Minibinder variants against a Winkia glutamine amidotransferase type-2 domain-containing protein

This site on the Winkia glutamine amidotransferase type-2 domain-containing protein mixes hydrophobic side chains, exposed loop backbone and several arginines. A binder has to cover the nonpolar surface without stranding the polar groups beside it. All structures and binding effects described here are computed, not measured.

Target sequence: MCRMLVYVGPRAKSPADILGNGLAELVDLSHEHCHGWGEATMDSAPGKFAVRRCLEPAFMCNEFARISRMPGKNVMLHLRQASTGMGKGFESSHPFVADGMAFCHNGVFARPGRLRKWLASVDGPMPKGICDSEAYFCAVRYYARSMDLPEAIAAAADKAIEVSDGQWLSLNAMVMTAQGVYVYNRFKEGTAMLKEIPDRYRIQVRGGATGHGFVAGSQGFSLGRPGQQQWMRNGQMLFARAGNGDAIDVTPAIGEASTAPPAHTVANQQVRVGVGA

Starting 71-residue minibinder: MKLKLIDLEKLSDNFYAFIFKDGDGDYSLVYYDKKKDTISSIEAMVPHELKDEALSIIKDYVVNGKKFKKQ

In silico complex, binder last:
């Protein structure tokens, strides 16, 4: 049950301001099995990230309480469901930061060692640890050497699926850059998880249409404005501009995974993507 | 056995966390839900062909009372 949140907008807002009552819902998720969090902000200079990480659960962490009240115009937050502290090489380091990007992933795929071997074979960026998410980020960094970031993210996801031999749940990613944030909704259809919780890996979005900011978050907590959240579709990628948060659909044609039919039409309101590309 | 148990933790009466290492050197972090008798992958998915082995090892500790010595 990892959870991600991103905000970009014209006004500095804290996680508390962004989420309202949703902050308590997000923190309550940490009571059962959530033992760690990380934050990246980009307010001192474009592409310069301030990163904070903690192995304590958010509900009992004084540092989390402090950062939840700190305003920022560019905020990325990741909560890990089972931060046990077991094995230092297995420890999550979200958000991962390199090459002017801050990266978060929500999901899992099998055989990340094959991805690491492939990266070595192409002289690609190498992860410092063994977690699947860092290897996924390194694949994004590799492809970004030769293509635009939307295509690089999709190509990295396709490579992760390939090396997993189709054994994956979600490659949902949020990538913050100096220019704005990319949000990629990518999960495997027809899994036992989705039979039980159909929206488990769908990403919620709010705003992104009128220059008043953009919020995206995982399933399981409110984004602070009841009735204003919309689900992303599986396979969709949005880009929200730093500064105003206006969002556009940047879903690449190459590397399209299966685009499943909308799983939930009752939550389908006005689709607000920003001005066209 | 193709899986080695690296660590475990009881999170609550019905939830446990397990770290496995496979023969390829990949680590998997999973939850076991005792009530549902199911596993969920958190970091690095347990390959499908090893899922039954993972569950068998989990039950040795959770159901059959085997004790784990954390090193």
């Amino acid at each position: 049950m990892c959870r991600m949140l991103v905000y970009v907008g014209p006004r500095a807002k804290s996680p508390a301001d962004i989420l309202g009552n949703g902050l308590a819902e997000l923190v309550d998720l940490s009571h059962e099995h959530c033992h760690g969090w990380g934050e990246a902000t980009m307010d001192s200079a474009p592409g310069k990230f301030a990163v904070r990480r903690c192995l304590e659960p958010a509900f009992m962490c004084n540092e989390f309480a402090r950062i939840s009240r700190m305003p920022g115009k560019n905020v990325m937050l990741h909560l890990r469901q089972a931060s046990t502290g077991m094995g230092k090489g297995f420890e999550s380091s979200h958000p991962f930061v390199a090459d002017g990007m801050a990266f978060c992933h929500n999901g899992v795929f099998a055989r990340p060692g094959r991805l690491r071997k492939w990266l070595a074979s192409v002289d690609g960026p190498m992860p410092k640890g063994i977690c699947d998410s860092e290897a996924y980020f390194c694949a994004v960094r590799y492809y970004a050497r030769s293509m635009d970031l939307p295509e690089a993210i999709a190509a990295a996801a396709d490579k992760a699926i390939e090396v997993s031999d189709g054994q994956w749940l979600s490659l949902n990613a949020m990538v913050m850059t100096a220019q704005g944030v990319y949000v990629y909704n990518r999960f495997k259809e027809g899994t036992a998880m989705l039979k039980e919780i159909p929206d488990r890996y769908r990403i919620q979005v709010r705003g992104g249409a009128t220059g008043h900011g953009f919020v995206a978050g995982s399933q399981g907590f409110s984004l602070g404005r009841p009735g204003q959240q919309q689900w992303m579709r599986n396979g969709q990628m949005l880009f929200a501009r730093a500064g105003n948060g206006d969002a556009i659909d940047v879903t690449p044609a190459i590397g399209e995974a299966s685009t499943a039919p909308p799983a939930h039409t009752v939550a389908n309101q006005q689709v607000r993507v920003g001005v066209g590309a | 056995m193709k899986l080695k148990l690296i660590d475990l933790e009881k999170l609550s009466d019905n939830f446990y966390a397990f770290i496995f290492k496979d023969g390829d050197g990949d680590y998997s972090l999973v939850y076991y839900d005792k009530k549902k008798d199911t596993i969920s992958s958190i970091e690095a998915m347990v390959p499908h062909e090893l899922k039954d082995e993972a569950l068998s090892i989990i039950k040795d500790y959770v159901v059959n009372g085997k004790k784990f010595k954390k090193q």

Mutations are always in the binder, and each design is compared with its parent, the best design up to that point.

1. M45D replaces a loop methionine that lies against target V108, F109, A110, Q167 and W168 and shares a backbone hydrogen bond with F109. The mutation is predicted to be strongly deleterious and is dropped. No reliable pose emerges, probably because a short, charged side chain suits this largely nonpolar patch poorly.

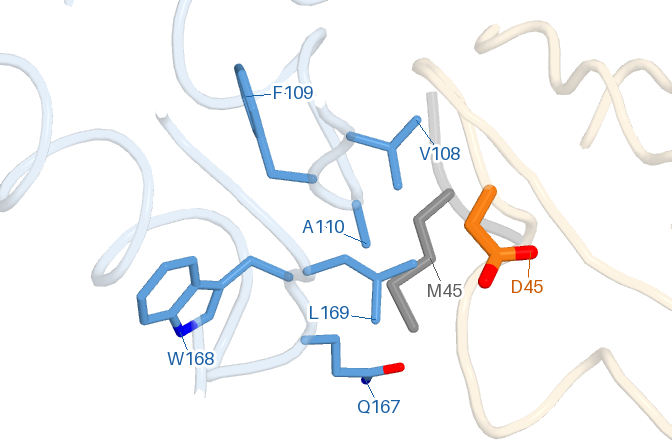
M45D laid onto the parent's pose near target V108, F109 and W168, with the old side chain gray, the new one orange and target residues blue. Here and below, any dashes link polar atoms that lie close in one sampled model; only those that persist from model to model count as bonds in the text.

2. E43P changes a loop glutamate that forms a salt bridge with target R80 and rests on F90. The predicted effect is strongly deleterious, so the parent stays. The variant cannot be placed with confidence. Besides removing the glutamate, proline restricts the backbone and lacks an amide hydrogen, which may disrupt the loop.

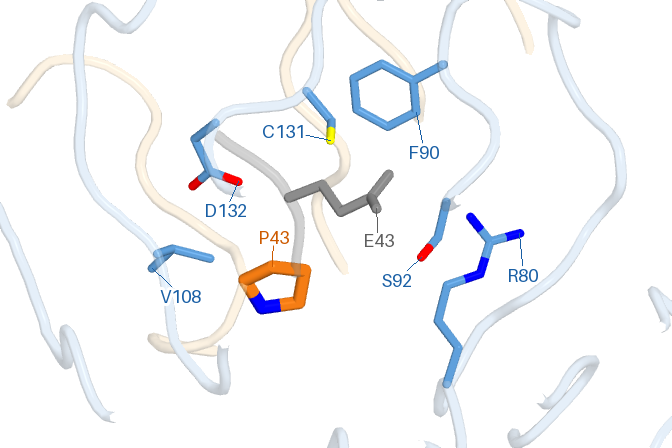
E43P laid onto the parent's pose near target R80, F90, C131 and D132.

3. K36N/E49R alters two salt-bridging residues: loop K36 pairs with target E196, while helical E49 pairs with target R111 and hydrogen-bonds to Q167. The pair is predicted to be strongly deleterious and is discarded. No dependable complex results. Repulsion between the new arginine and target R111 is plausible, but losing either bridge could also matter.

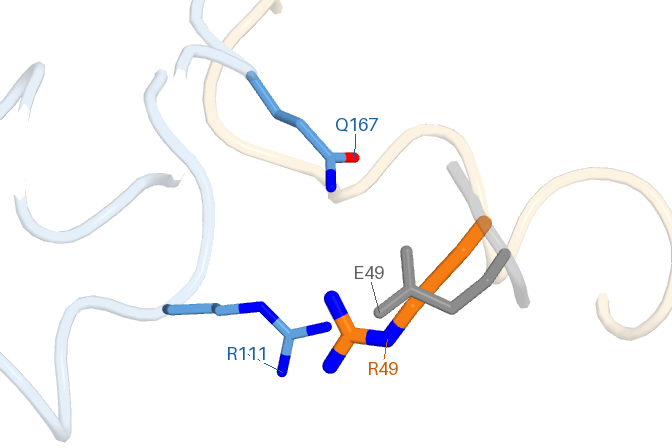
E49R laid onto the parent's pose beside target R111 and Q167.

4. F15K/H48D replaces a second-strand phenylalanine touching target H33 and a helical histidine that meets target Q167 through packing and a backbone hydrogen bond. Predicted to be beneficial, this design becomes the parent. Binder D48 keeps both interactions, K15 has no lasting contact, and the binder's sheet gains contacts with target T84 while losing others with Q81 and V108. Neither mutation clearly explains the gain.

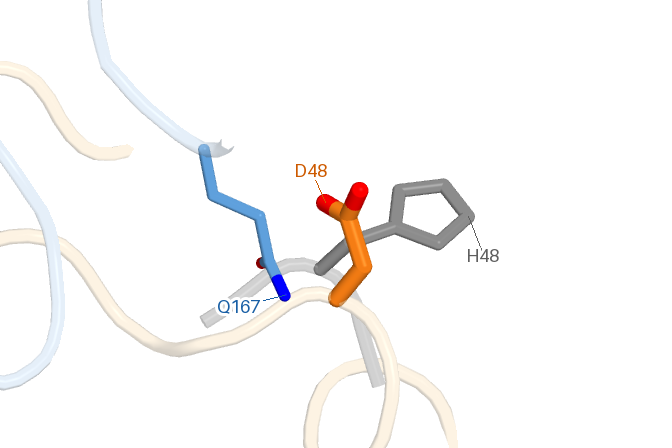
H48D beside target Q167.

5. I42H/E43L changes a fourth-strand isoleucine resting on target M1 and the adjacent loop glutamate, which in this parent contacts target A82. The combination is predicted to be beneficial and is carried forward. Binder H42 hydrogen-bonds to target Q81, while L43 lies against target F90 and C131 and pairs its backbone with that of D132. Leucine may seat the loop better, although this design does not separate the mutations.

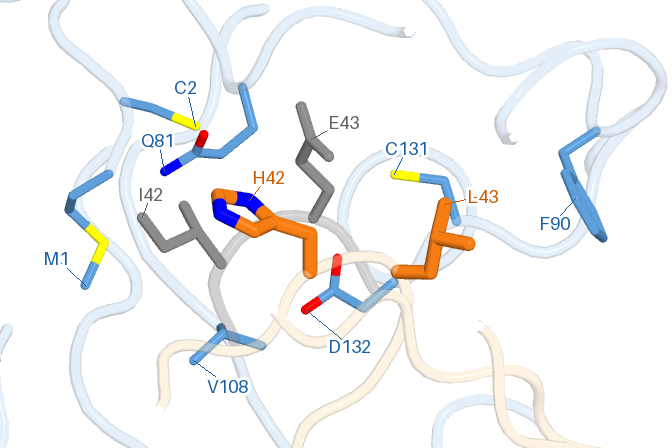
I42H/E43L near target Q81, F90, C131 and D132, with the old binder laid onto the new pose.

6. L8I/D48T alters a first-strand leucine that grazes target M86 and the helical aspartate against target Q167. Together they are predicted to be strongly deleterious, and neither is kept. Binder T48 hydrogen-bonds to Q167, but L43 loses its contacts with target C131 and D132. Either β-branched replacement might disturb how the binder sits.

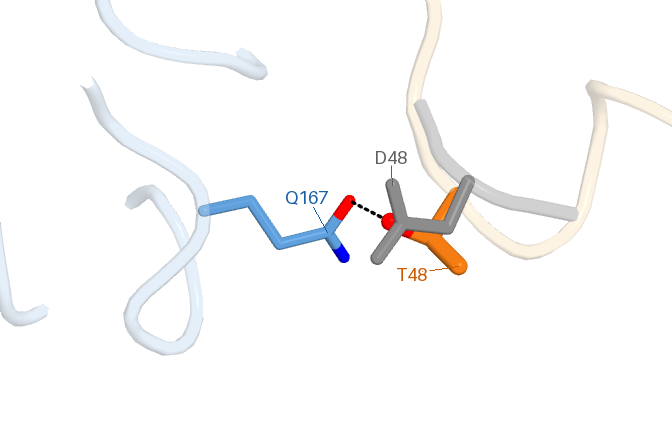
D48T beside target Q167.

7. G23E/D24E changes a loop where the glycine has no stable target contact and the aspartate pairs with target R111. The change is predicted to be beneficial, giving a new parent. Binder E24 bridges both target R111 and R114, while E23 finds no steady partner. The extra methylene at position 24 probably brings the second arginine within reach.

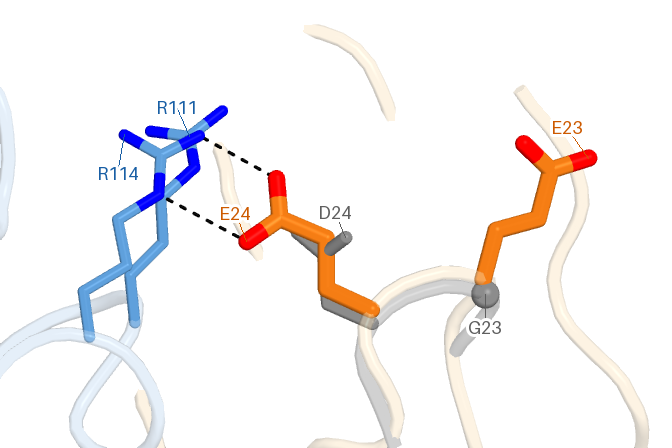
G23E/D24E with target R111 and R114.

8. E9Q/I19T changes two strand residues lying against target M86; E9 also hydrogen-bonds to target T84, and I19 also contacts target F90. This design is predicted to be strongly deleterious and is set aside. The pose shifts, with binder T19 hydrogen-bonding to the T84 backbone, Q9 only brushing T84, and Y27 leaving F90. Reduced hydrophobic cover is a likely cause, though E9Q may contribute.

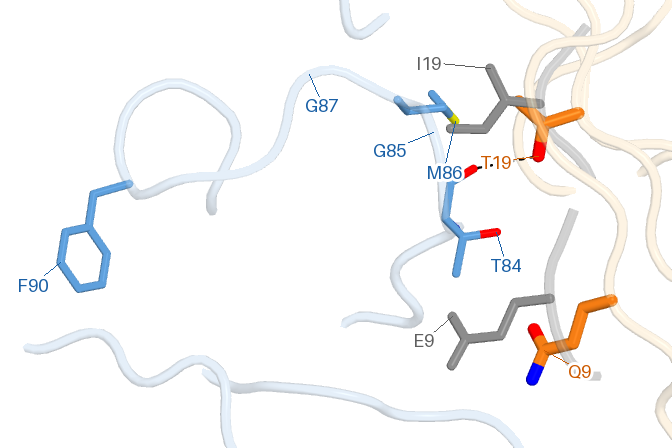
E9Q/I19T near target T84, M86 and F90.

9. H42I restores the starting strand residue in place of a histidine that leans on target Q81. The reversion is predicted to be beneficial and is retained. Binder I42 only skims target R80 and V108, and E23 gains a salt bridge to target R111. Isoleucine's preference for strands may matter more than its contacts. The result also suggests that E43L drove the gain in design 5.

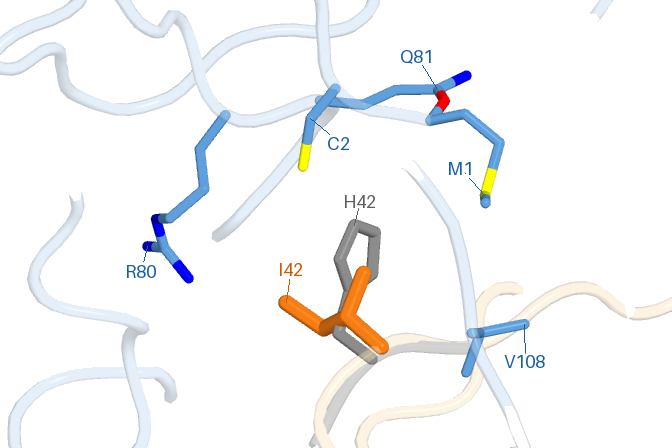
H42I near target R80, Q81 and V108.

10. D48N removes the charge from the helical residue that touches target Q167 and bonds to it through the backbone. The mutation is predicted to be neutral, and the parent keeps D48. Asparagine preserves those contacts and adds a hydrogen bond to Q167, so neither the charge nor the added bond appears decisive.

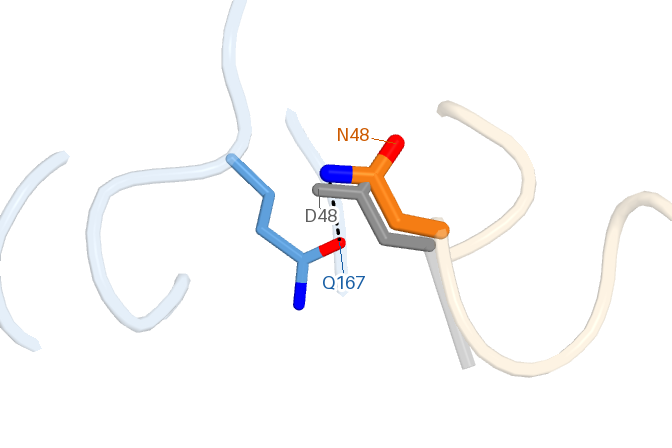
D48N beside target Q167.

11. I19V/S41I shortens the second-strand residue covering target M86 and F90 and enlarges a fourth-strand serine at the edge of target V108. The prediction is strongly deleterious, leaving the parent unchanged. Binder I41 now rests on V108, but V19 no longer reaches F90, and L43 loses target C131. As in design 8, poorer cover of F90 may be responsible, but position 19 is not tested alone.

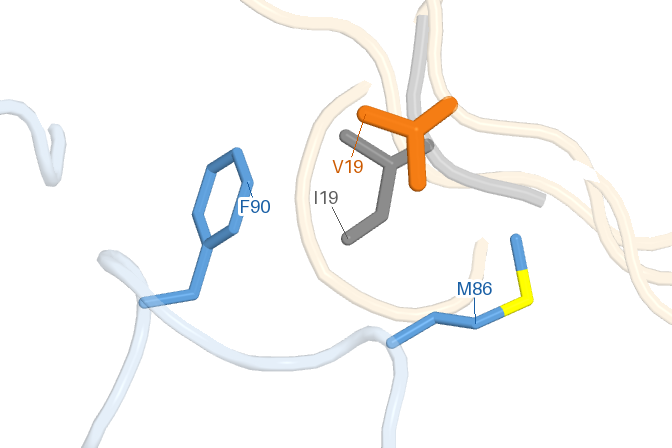
I19V with target M86 and F90.

12. L11Y/L50A replaces a first-strand leucine with no persistent target contact and a helical leucine that grazes target R111. The pair is predicted to be deleterious and is not adopted. Binder Y11 lightly touches target E32, H33, C34 and Q81, while A50 makes no steady contact. Binder D22 and E23 lose their bridges to R111, perhaps because L50 helps organize that region.

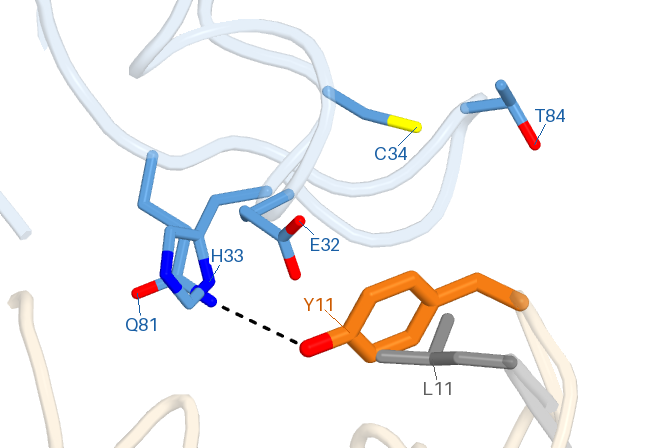
L11Y near target E32, H33, C34 and Q81.

13. M45Y/E49V changes the loop methionine on the patch around target F109 and W168, along with the helical glutamate that engages target R111 and Q167. The design is predicted to be strongly deleterious, and the parent stands. There is no trustworthy pose to inspect. Tyrosine may be too bulky and rigid for the patch, and valine cannot form the salt bridge; either could suffice.

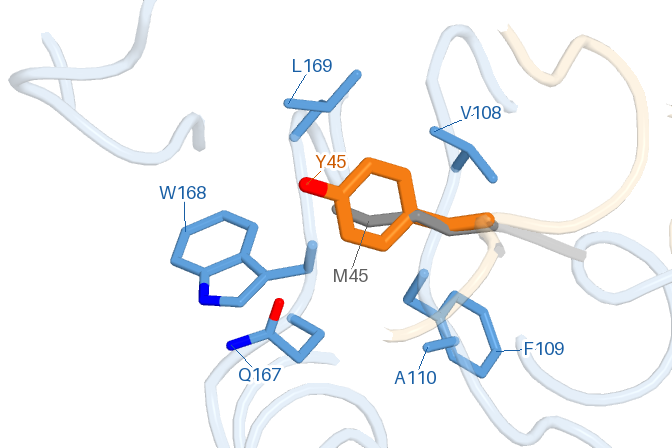
M45Y laid onto the parent's pose near target V108, F109, Q167 and W168.

14. E24D shortens the loop glutamate that lies along target R111 and bridges both R111 and R114. This mutation is predicted to be deleterious, so E24 stays. Aspartate pairs only with R111, and binder D22 and E23 lose their bridges to that arginine. Because the charge is unchanged, reach is the likely explanation.

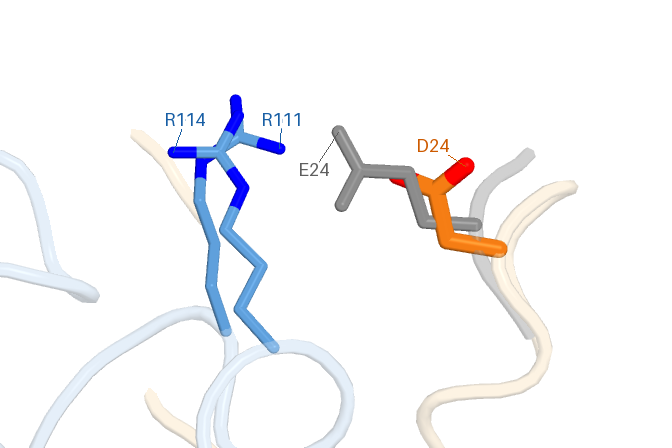
E24D with target R111 and R114.

15. E24K/L50M reverses the charge facing target R111 and R114 and replaces the helical leucine at the fringe of R111. The predicted outcome is strongly deleterious, and both mutations are dropped. The binder has no reliable placement. Lysine is probably repelled by the arginines, although an effect of L50M cannot be excluded.

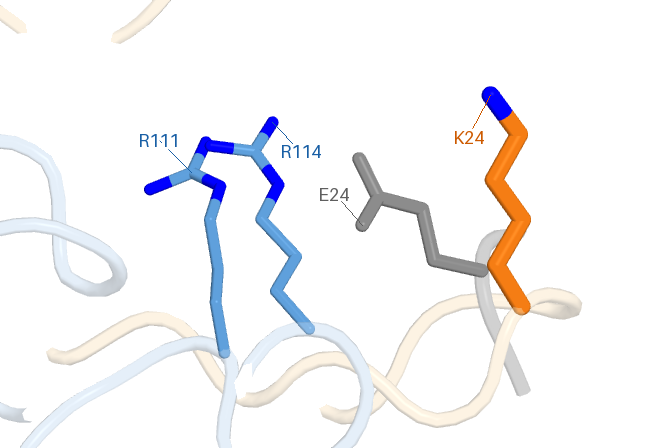
E24K laid onto the parent's pose beside target R111 and R114.

The best overall is design 9, which carries F15K/G23E/D24E/E43L/H48D and is predicted to be far better than the start.

Its sequence: MKLKLIDLEKLSDNKYAFIFKDEEGDYSLVYYDKKKDTISSILAMVPDELKDEALSIIKDYVVNGKKFKKQ

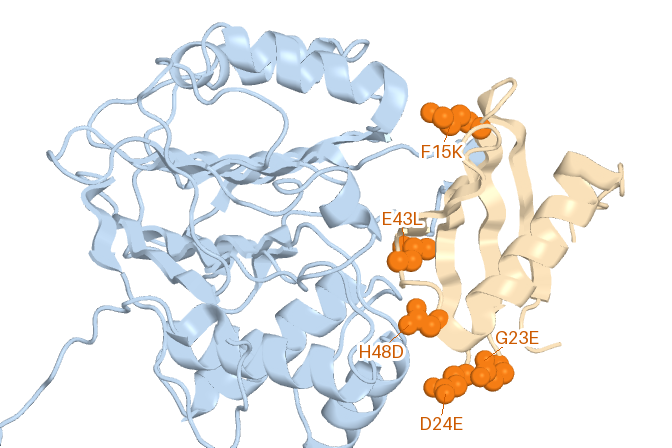
The final complex, with the target pale blue, the binder pale orange and side chains that differ from the start as orange spheres.

The predictions favor a binder with hydrophobic contacts flanked by acidic residues. In the binder's loop, they favor leucine at 43 against target F90 and C131, and methionine at 45 against the patch around target F109 and W168, each also making a backbone hydrogen bond. On the binder's sheet, I19 over target M86 and F90 and E9 beside target T84 appear worth keeping, though the evidence comes from paired mutations.

Facing target R111, R114 and R116, the favored surface is acidic: binder D22, E23, E24, D26 and E49, with glutamate preferred to aspartate at 24. Binder position 42 does better with isoleucine than histidine, and 48 accepts aspartate or asparagine. The predictions disfavor proline at 43 and aspartate at 45. Less certainly, since these changes come in pairs, they also disfavor tyrosine at 45, smaller side chains at 19, and positive charge at 24 or 49.